# A minibinder against a bacterial HEPN domain-containing protein

The starting design was an 81-residue minibinder with two helices, modeled against a helical surface of a bacterial HEPN domain-containing protein.

Target sequence: MALTPLTRVQQATVVALVEAGRLDVVPADLARATSFLRQADERLNQLPLLTSVVVRYGIAYDACQEVGEALLAAYGFRTANGPGQHEALGRYLRAILDKPPAERAAREFDRRRRARNQDRYEAKPVGAAATEKAEQVARTLYEAAVARIAP

Starting binder: MTEEEKEKEEKKELKREQLIFLSNLLDDTSDAFDAVEEILEKKKEDGDDDDEEVKVLEEDKKAFKKQMKIIKKMLEALLKL

This is the structural model for those sequences.
């Protein structure tokens, strides 16, 4: 009784990603999904123990990615190999987490994924405000994923 | 292949092409929405609150959000067929 079914709109948006070659269909795997959620939870629990802004940002971002992997596994998908693999996770999250407050968190994750890659190439420092936001996004996505996959 | 089978296959291919087009359009529209929102956030952060420019950008953001809803409904309708 745990997994919340995708709505018709959510399903249509995900199917469009599959047809566009962004996602592959695989067998659903709730055990793998639960494992990813446990890993994300462990990352979030580390944040209060750390003082480095850069380290905290990276951990929060990795937690978001693990939440995305959990939701992919739960519903029977994976990112397709090839160009755009990094973008597919963000688009997937925006497709299935399409109601507040998770909708904004998914959009923020996708935006910060692109910005983070650019900042690392340009060696730009990550600020405390950006890190705090990333942590908030990670917690919101985690809670939304738990609510869909529960218990 | 019969004429019926040929028509059915052609409809499936057209549907697939439409799904791909709408998926890409949704991505592009989402990117446009994000770009406008980023500009608005920077203006607010910088204290540059020119009412007219902000008003135009808010209308653009609203239009893109509406467009995304329409594209999602078109995807839903297409999948039902």
């Amino acid at each position: 009784m745990a997994l919340t079914p995708l709505t018709r709109v959510q399903q249509a948006t995900v199917v469009a990603l599959v047809e566009a070659g962004r996602l592959d269909v695989v067998p659903a795997d709730l055990a793998r999904a639960t494992s990813f959620l446990r890993q994300a939870d462990e990352r979030l629990n580390q944040l209060p123990l750390l003082t480095s802004v850069v380290v905290r940002y990276g951990i929060a971002y990795d937690a978001c990615q693990e939440v995305g992997e959990a939701l992919l596994a739960a519903y029977g998908f994976r990112t397709a190999n090839g160009p755009g693999q990094h973008e597919a996770l963000g688009r997937y999250l925006r497709a299935i987490l399409d109601k507040p407050p998770a909708e904004r968190a998914a959009r923020e994750f996708d935006r910060r994924r692109r910005a983070r890659n650019q900042d690392r190439y340009e060696a730009k420092p990550v600020g405390a405000a950006a890190t705090e936001k990333a942590e908030q996004v990670a917690r919101t996505l985690y809670e939304a994923a738990v609510a869909r996959i529960a218990p | 292949m019969t004429e019926e089978e040929k028509e059915k296959e052609e409809k499936k291919e057209l549907k697939r092409e439409q799904l791909i087009f709408l998926s890409n359009l949704l991505d592009d529209t989402s990117d446009a929405f994000d770009a406008v929102e980023e500009i608005l956030e920077k203006k607010k952060e910088d204290g540059d609150d020119d009412d007219e420019e902000v008003k135009v950008l808010e209308e653009d953001k609203k239009a893109f959000k509406k467009q995304m809803k329409i594209i999602k409904k078109m995807l839903e309708a297409l999948l039902k067929l």

Along the binder's first helix, D27, D31, D34, E37 and E41 formed salt bridges with target arginines, while R16, L19 and I20 lay against target E19. From the second helix, K72, L75, E76 and L79 covered the target stretch from R8 to A16.

All structures and binding effects here were computed, and none was measured experimentally. Swaps always refer to binder residues.

## Round 1

When S30A, L75P and E76L were introduced, the predicted complex was far weaker and had no reliable pose. Binder L75 had rested on target A16, and E76 on target R8 and V9. Proline probably disrupted the second helix, although its effect was not isolated.

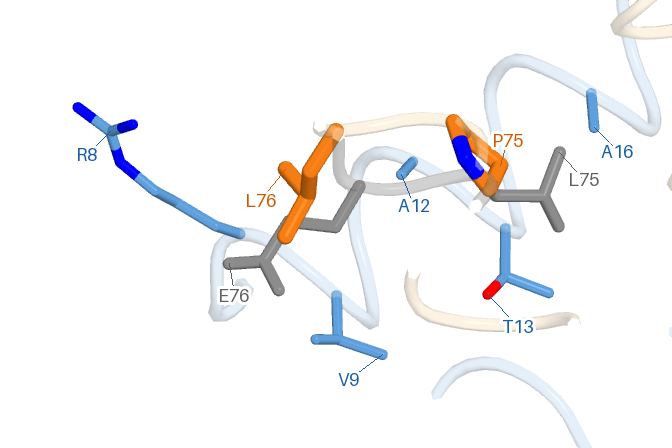
E76L and L75P overlaid on the earlier pose near target R8, V9 and A16, with old side chains gray, new ones orange and target residues blue. These views use one predicted model apiece and draw its polar contacts as dashes; some don't hold up in repeat predictions, and the text doesn't count them.

## Round 2

Applying D34L, K72Q and K80R sent predicted binding sharply down, again without a dependable placement. Binder D34 had paired with target R94, which leucine cannot do. That loss may have outweighed any relief from altering K72, beside target V9, or K80, near the like charge of target R8.

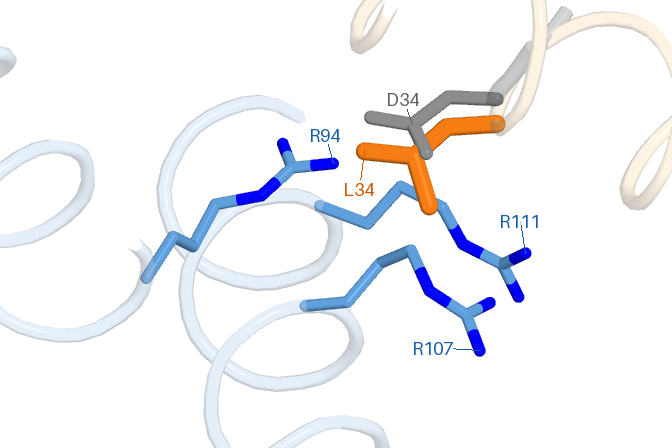
D34L overlaid on the earlier pose near target R94, R107 and R111.

## Round 3

Together, I20K, D34Q, E41L and L79I greatly lowered predicted affinity and left the docking uncertain. The set removed acids that had paired with target R94 and R111 and altered the side chains resting on target E19, A12 and V15. The starting design remained the current lead.

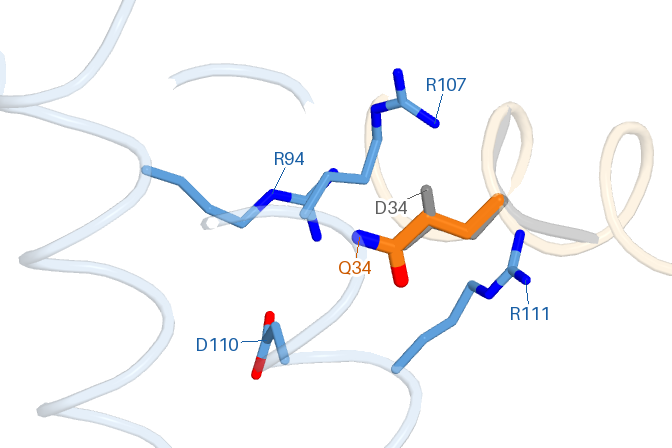
D34Q overlaid on the earlier pose near target R94, R107 and R111.

## Round 4

For the L19S, S23V, L75M and L79F variant, predicted affinity rose substantially, making it the current lead. Binder V23 reached target L17, A20 and R22 as well as A16. M75 added target T13, and F79 lay across target V15, A16 and E19.

Binder S19 stayed against target E19, while R16 and I20 let go of it, and binder N24 gained a hydrogen bond to target R22. Fuller nonpolar coverage around the target's small alanines probably drove the gain, though no single swap could be credited.

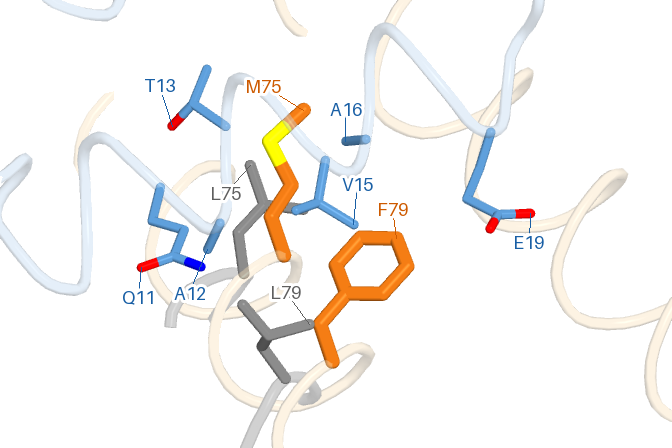
L79F and L75M near target A12, T13, V15, A16 and E19.

## Round 5

In this binder, E37D and E76V boosted predicted binding, and both were carried forward. The shorter D37 kept the salt bridge to target R111 but lost the one to R107. Binder V76 sat on target V9 and A12, where glutamate had touched R8 and A12, and the backbone of binder L81 gained a hydrogen bond to target R8. Valine plausibly suited this nonpolar patch better.

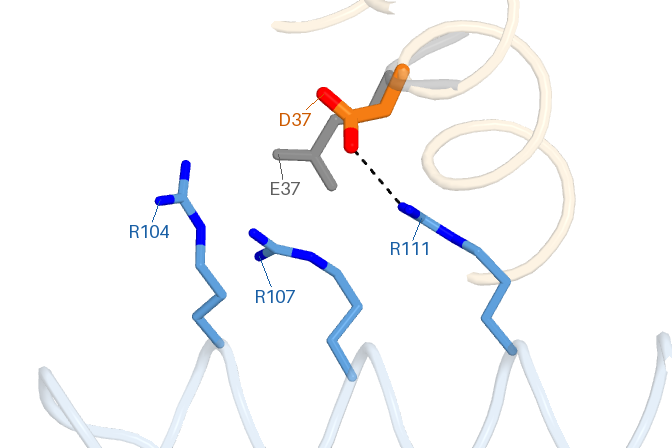
E37D near target R104, R107 and R111.

## Round 6

With D27E and K55R, the modeled complex was about as tight as the current lead, which was retained. Binder E27 still paired with target R22 but lost its salt bridge to R91. New links from binder S30 to target R91 and from binder E41 to target K133 may have compensated. Position 55 stayed off the interface.

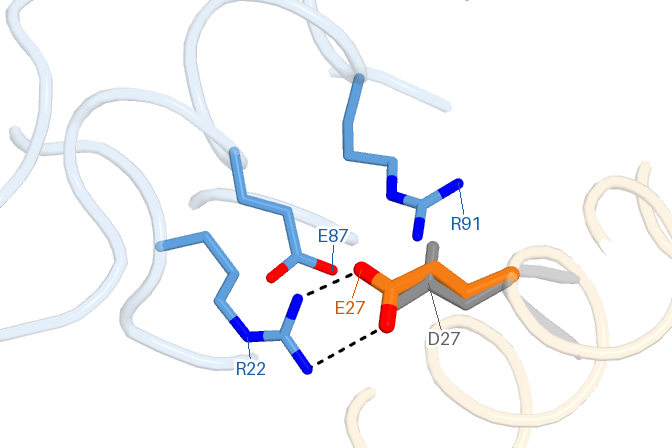
D27E near target R22, E87 and R91.

## Round 7

Applying K15R, D27E, D31G and L81M drove predicted binding far down, and no trustworthy pose emerged. Binder D31 had bridged target R91 and R114, and L81 had rested on target Q11 and A12, whereas K15 had no lasting contact. Glycine both removes a charge and tends to loosen a helix, making it a likely contributor.

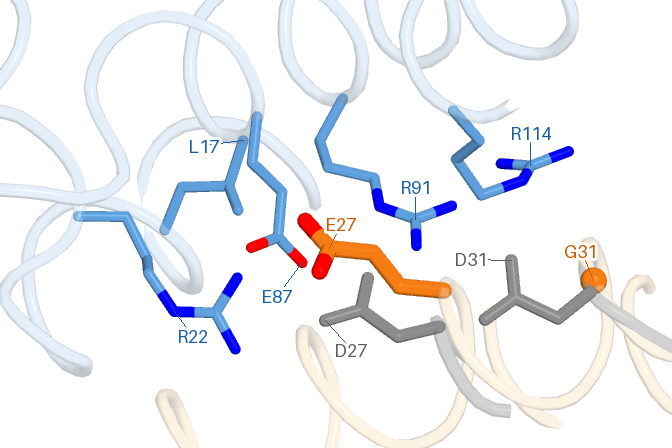
D27E and D31G overlaid on the earlier pose near target R22, R91 and R114.

## Round 8

On their own, D27E and D31G also lowered predicted affinity sharply and left the pose unresolved. Since D27E had been tolerated in round 6, the comparison pointed to D31G, at least in this pairing. Together the swaps may have left target R91 without an acidic partner.

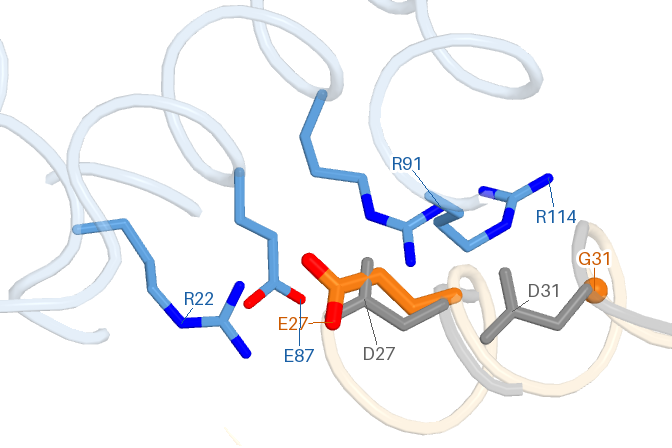
D27E and D31G overlaid on the earlier pose near target R22, E87, R91 and R114.

## Round 9

For the S19Y, V23D, V76A and F79L variant, predicted affinity fell steeply, with no credible docking. The set placed a charge where binder V23 had covered target A16, L17 and A20, and shrank side chains over the target stretch from V9 to E19. Poorer nonpolar packing was a likely cause.

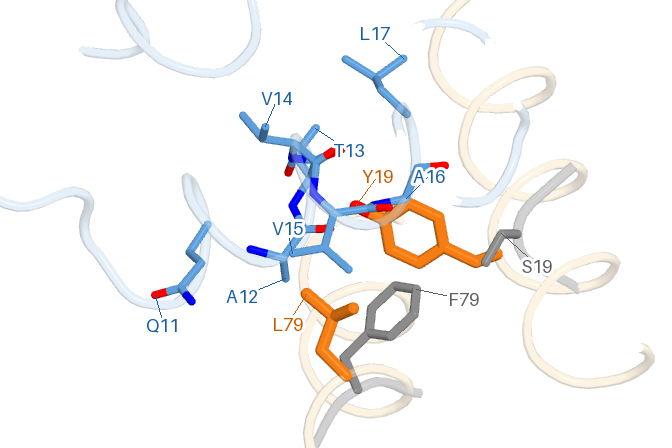
F79L and S19Y overlaid on the earlier pose near target A12, V15 and A16.

## Round 10

E53L, D60I and K80D boosted predicted binding, and this variant became the current lead. None of these positions touched the target consistently, before or after. Binder V23 regained contact with target R22, but the contacts did not otherwise explain the improvement.

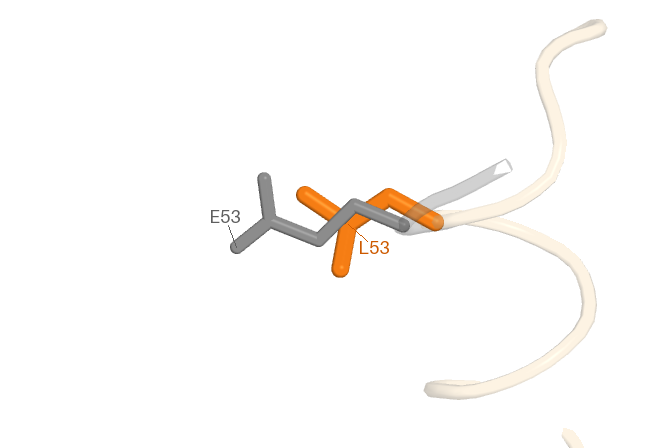
E53L, with no target residue close enough to draw.

## Round 11

When I20Q, L26T, F33W and V76Y were introduced, the predicted complex was much weaker. Binder Q20 still met target A20, but W33 only grazed target R107, where phenylalanine had packed. Y76 hydrogen-bonded to the backbone of target V9 but lost A12. Binder E41 also lost target R111, and M75 lost target T13, suggesting that the larger rings unsettled the fit.

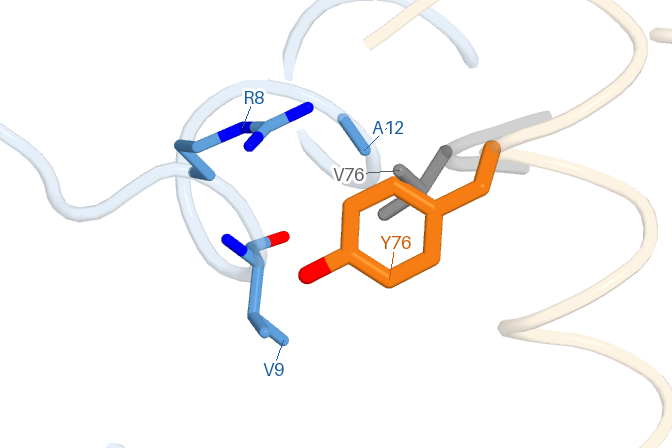
V76Y near target R8, V9 and A12.

## Round 12

Applying V23N, D27W and F33P sent predicted binding down. Binder N23 kept target A16 and A20 but lost L17 and R22. W27 lay against target R91 and R94 without the aspartate's salt bridges, and P33 scarcely reached target R107. Binder D31 and D37 also lost bridges, to target R91 and R111 respectively, perhaps because proline distorted the helix.

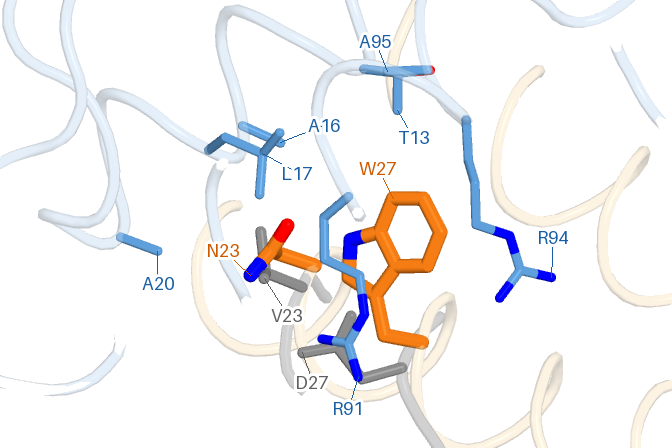
D27W and V23N near target A16, L17, A20, R91 and R94.

## Round 13

K8R, E13K and K62S left predicted affinity essentially unchanged and were not kept. All lay outside the interface. Binder R16 gained a hydrogen bond to the backbone of target E19, while binder D34 lost its bridge to target R114.

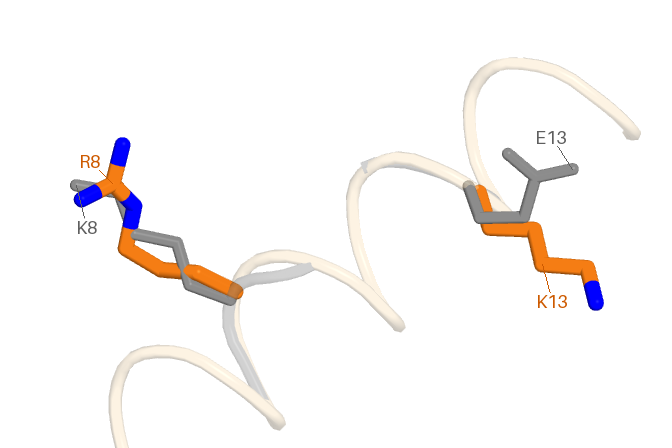
K8R and E13K, with no target residue close enough to draw.

## Round 14

For the D51K and K61R variant, predicted affinity stayed roughly level, so the current lead stood. Neither position engaged the target, which probably explained why even a charge reversal was tolerated.

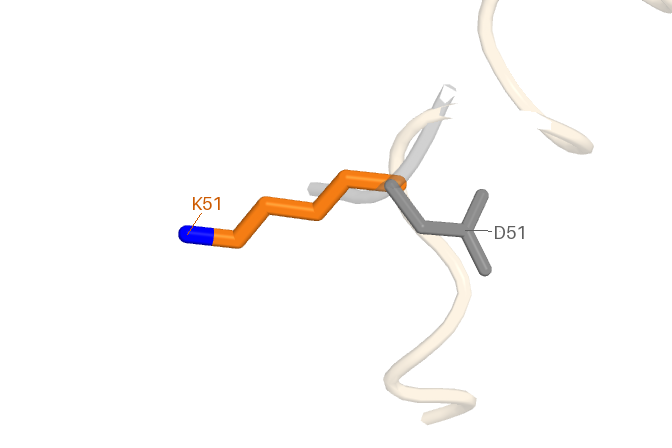
D51K, with no target residue close enough to draw.

## Round 15

In this binder, R16A, D37Q and E41Y reduced predicted binding. Binder Q37 traded a salt bridge with target R111 for a hydrogen bond to R104, and Y41 lost the glutamate's bridges to both. Position 16 remained marginal. Binder V23 also came away from target A16, A20 and R22, suggesting that the helix shifted without its acidic anchors.

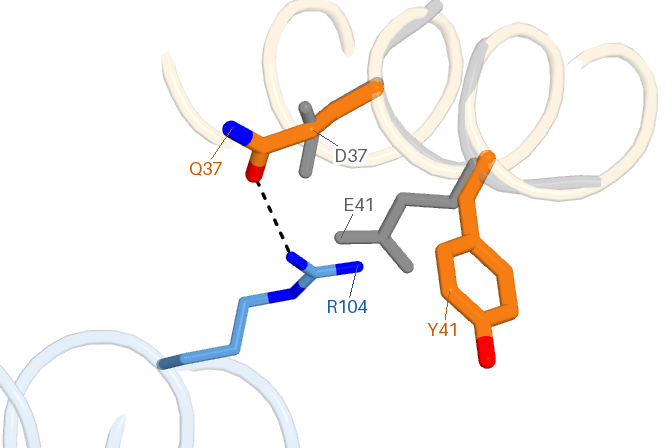
D37Q and E41Y near target R104, with the old binder overlaid on the new pose.

## Round 16

With E9K and T29V, the modeled complex was about as tight as before, and the swaps were dropped. Neither the old nor the new side chains made lasting contact with the target.

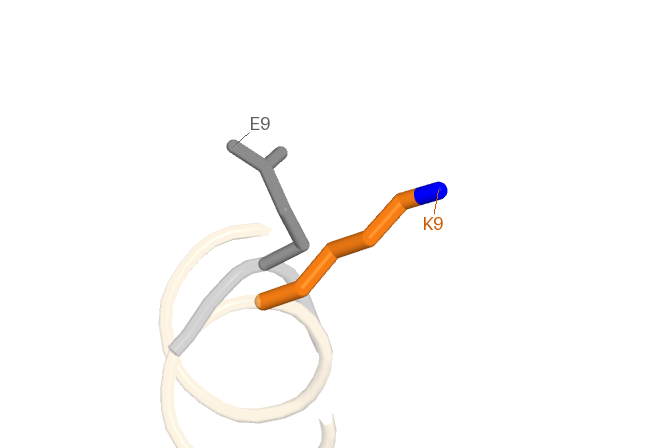
E9K, with no target residue close enough to draw.

## Round 17

Applying S19M, V23W, D34Q and M75H cut predicted binding heavily, and no reliable pose remained. Binder D34 had bridged target R94 and R114, while V23 and M75 had shared target A16. Lost charge, tryptophan's bulk and a more polar position 75 could each have contributed.

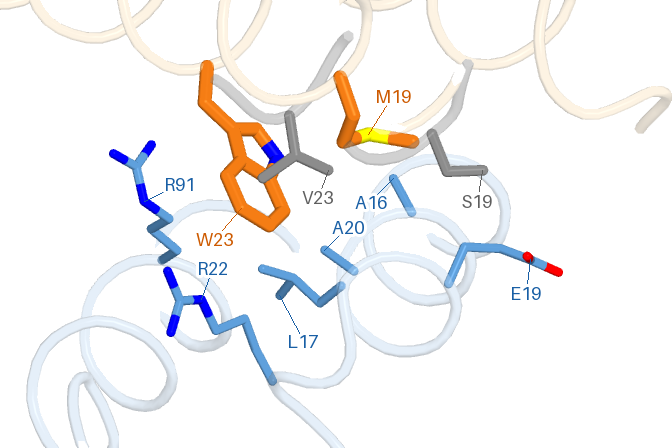
V23W and S19M near target A16, L17, E19, A20 and R22.

## Round 18

V23W, L26F and D27W lowered predicted affinity by a wide margin. Binder W23 touched target L17, A20 and R91 but lost A16 and R22, and F26 found no stable partner. W27 again gave up the salt bridges to target R22 and R91, and binder N24 lost its hydrogen bond to target R22. The large rings appeared to fit this region poorly.

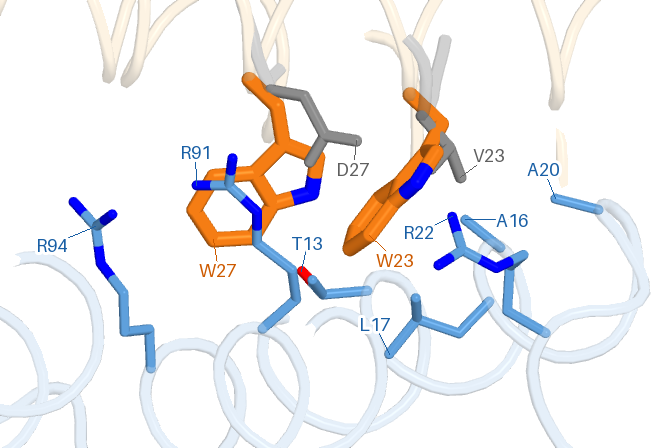
V23W and D27W near target A16, L17, A20, R22 and R91.

## Round 19

For the R16H, N24Y, M75T and V76Y variant, predicted affinity fell sharply. Binder H16 gained a hydrogen bond to target E19, but Y24 lost the one to target R22. The short T75 kept only target A12, giving up T13 and A16. Y76 preserved valine's contacts, so the losses at positions 24 and 75 offered the more direct explanation.

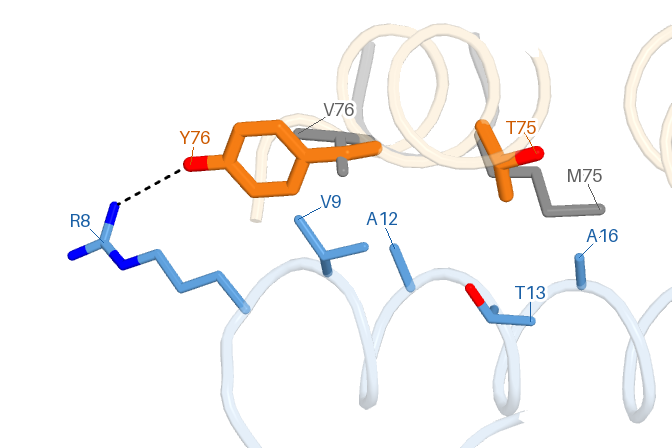
V76Y and M75T near target R8, V9, A12, T13 and A16.

## What the predictions favored

The best design came from round 10 and carried L19S, S23V, E37D, E53L, D60I, L75M, E76V, L79F and K80D. It had a confidently modeled interface and was predicted to bind far better than the start.

Final binder: MTEEEKEKEEKKELKREQSIFLVNLLDDTSDAFDAVDEILEKKKEDGDDDDELVKVLEEIKKAFKKQMKIIKKMMVALFDL

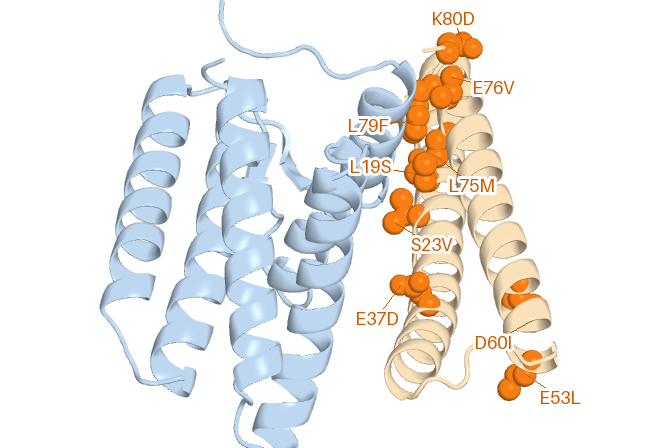
The final complex, with the target pale blue, the binder pale orange and side chains that differ from the start as orange spheres.

The predictions favored nonpolar cover over the target stretch from V9 to A20: a compact valine at binder position 23, a long methionine at 75, valine at 76 and phenylalanine at 79. They also favored acids at binder positions 27, 31, 34, 37 and 41, facing target R22, R91, R94, R104, R111 and R114. Binder N24 added a hydrogen bond to target R22, and F33 packed against target R107.

The models argued against neutralizing those acids, placing proline or glycine in the contact helices, putting polar residues at binder position 23 or 75, and using bulky rings at 23, 27 or 76. Because the swaps came in groups, these preferences were better supported as a pattern than at any single position.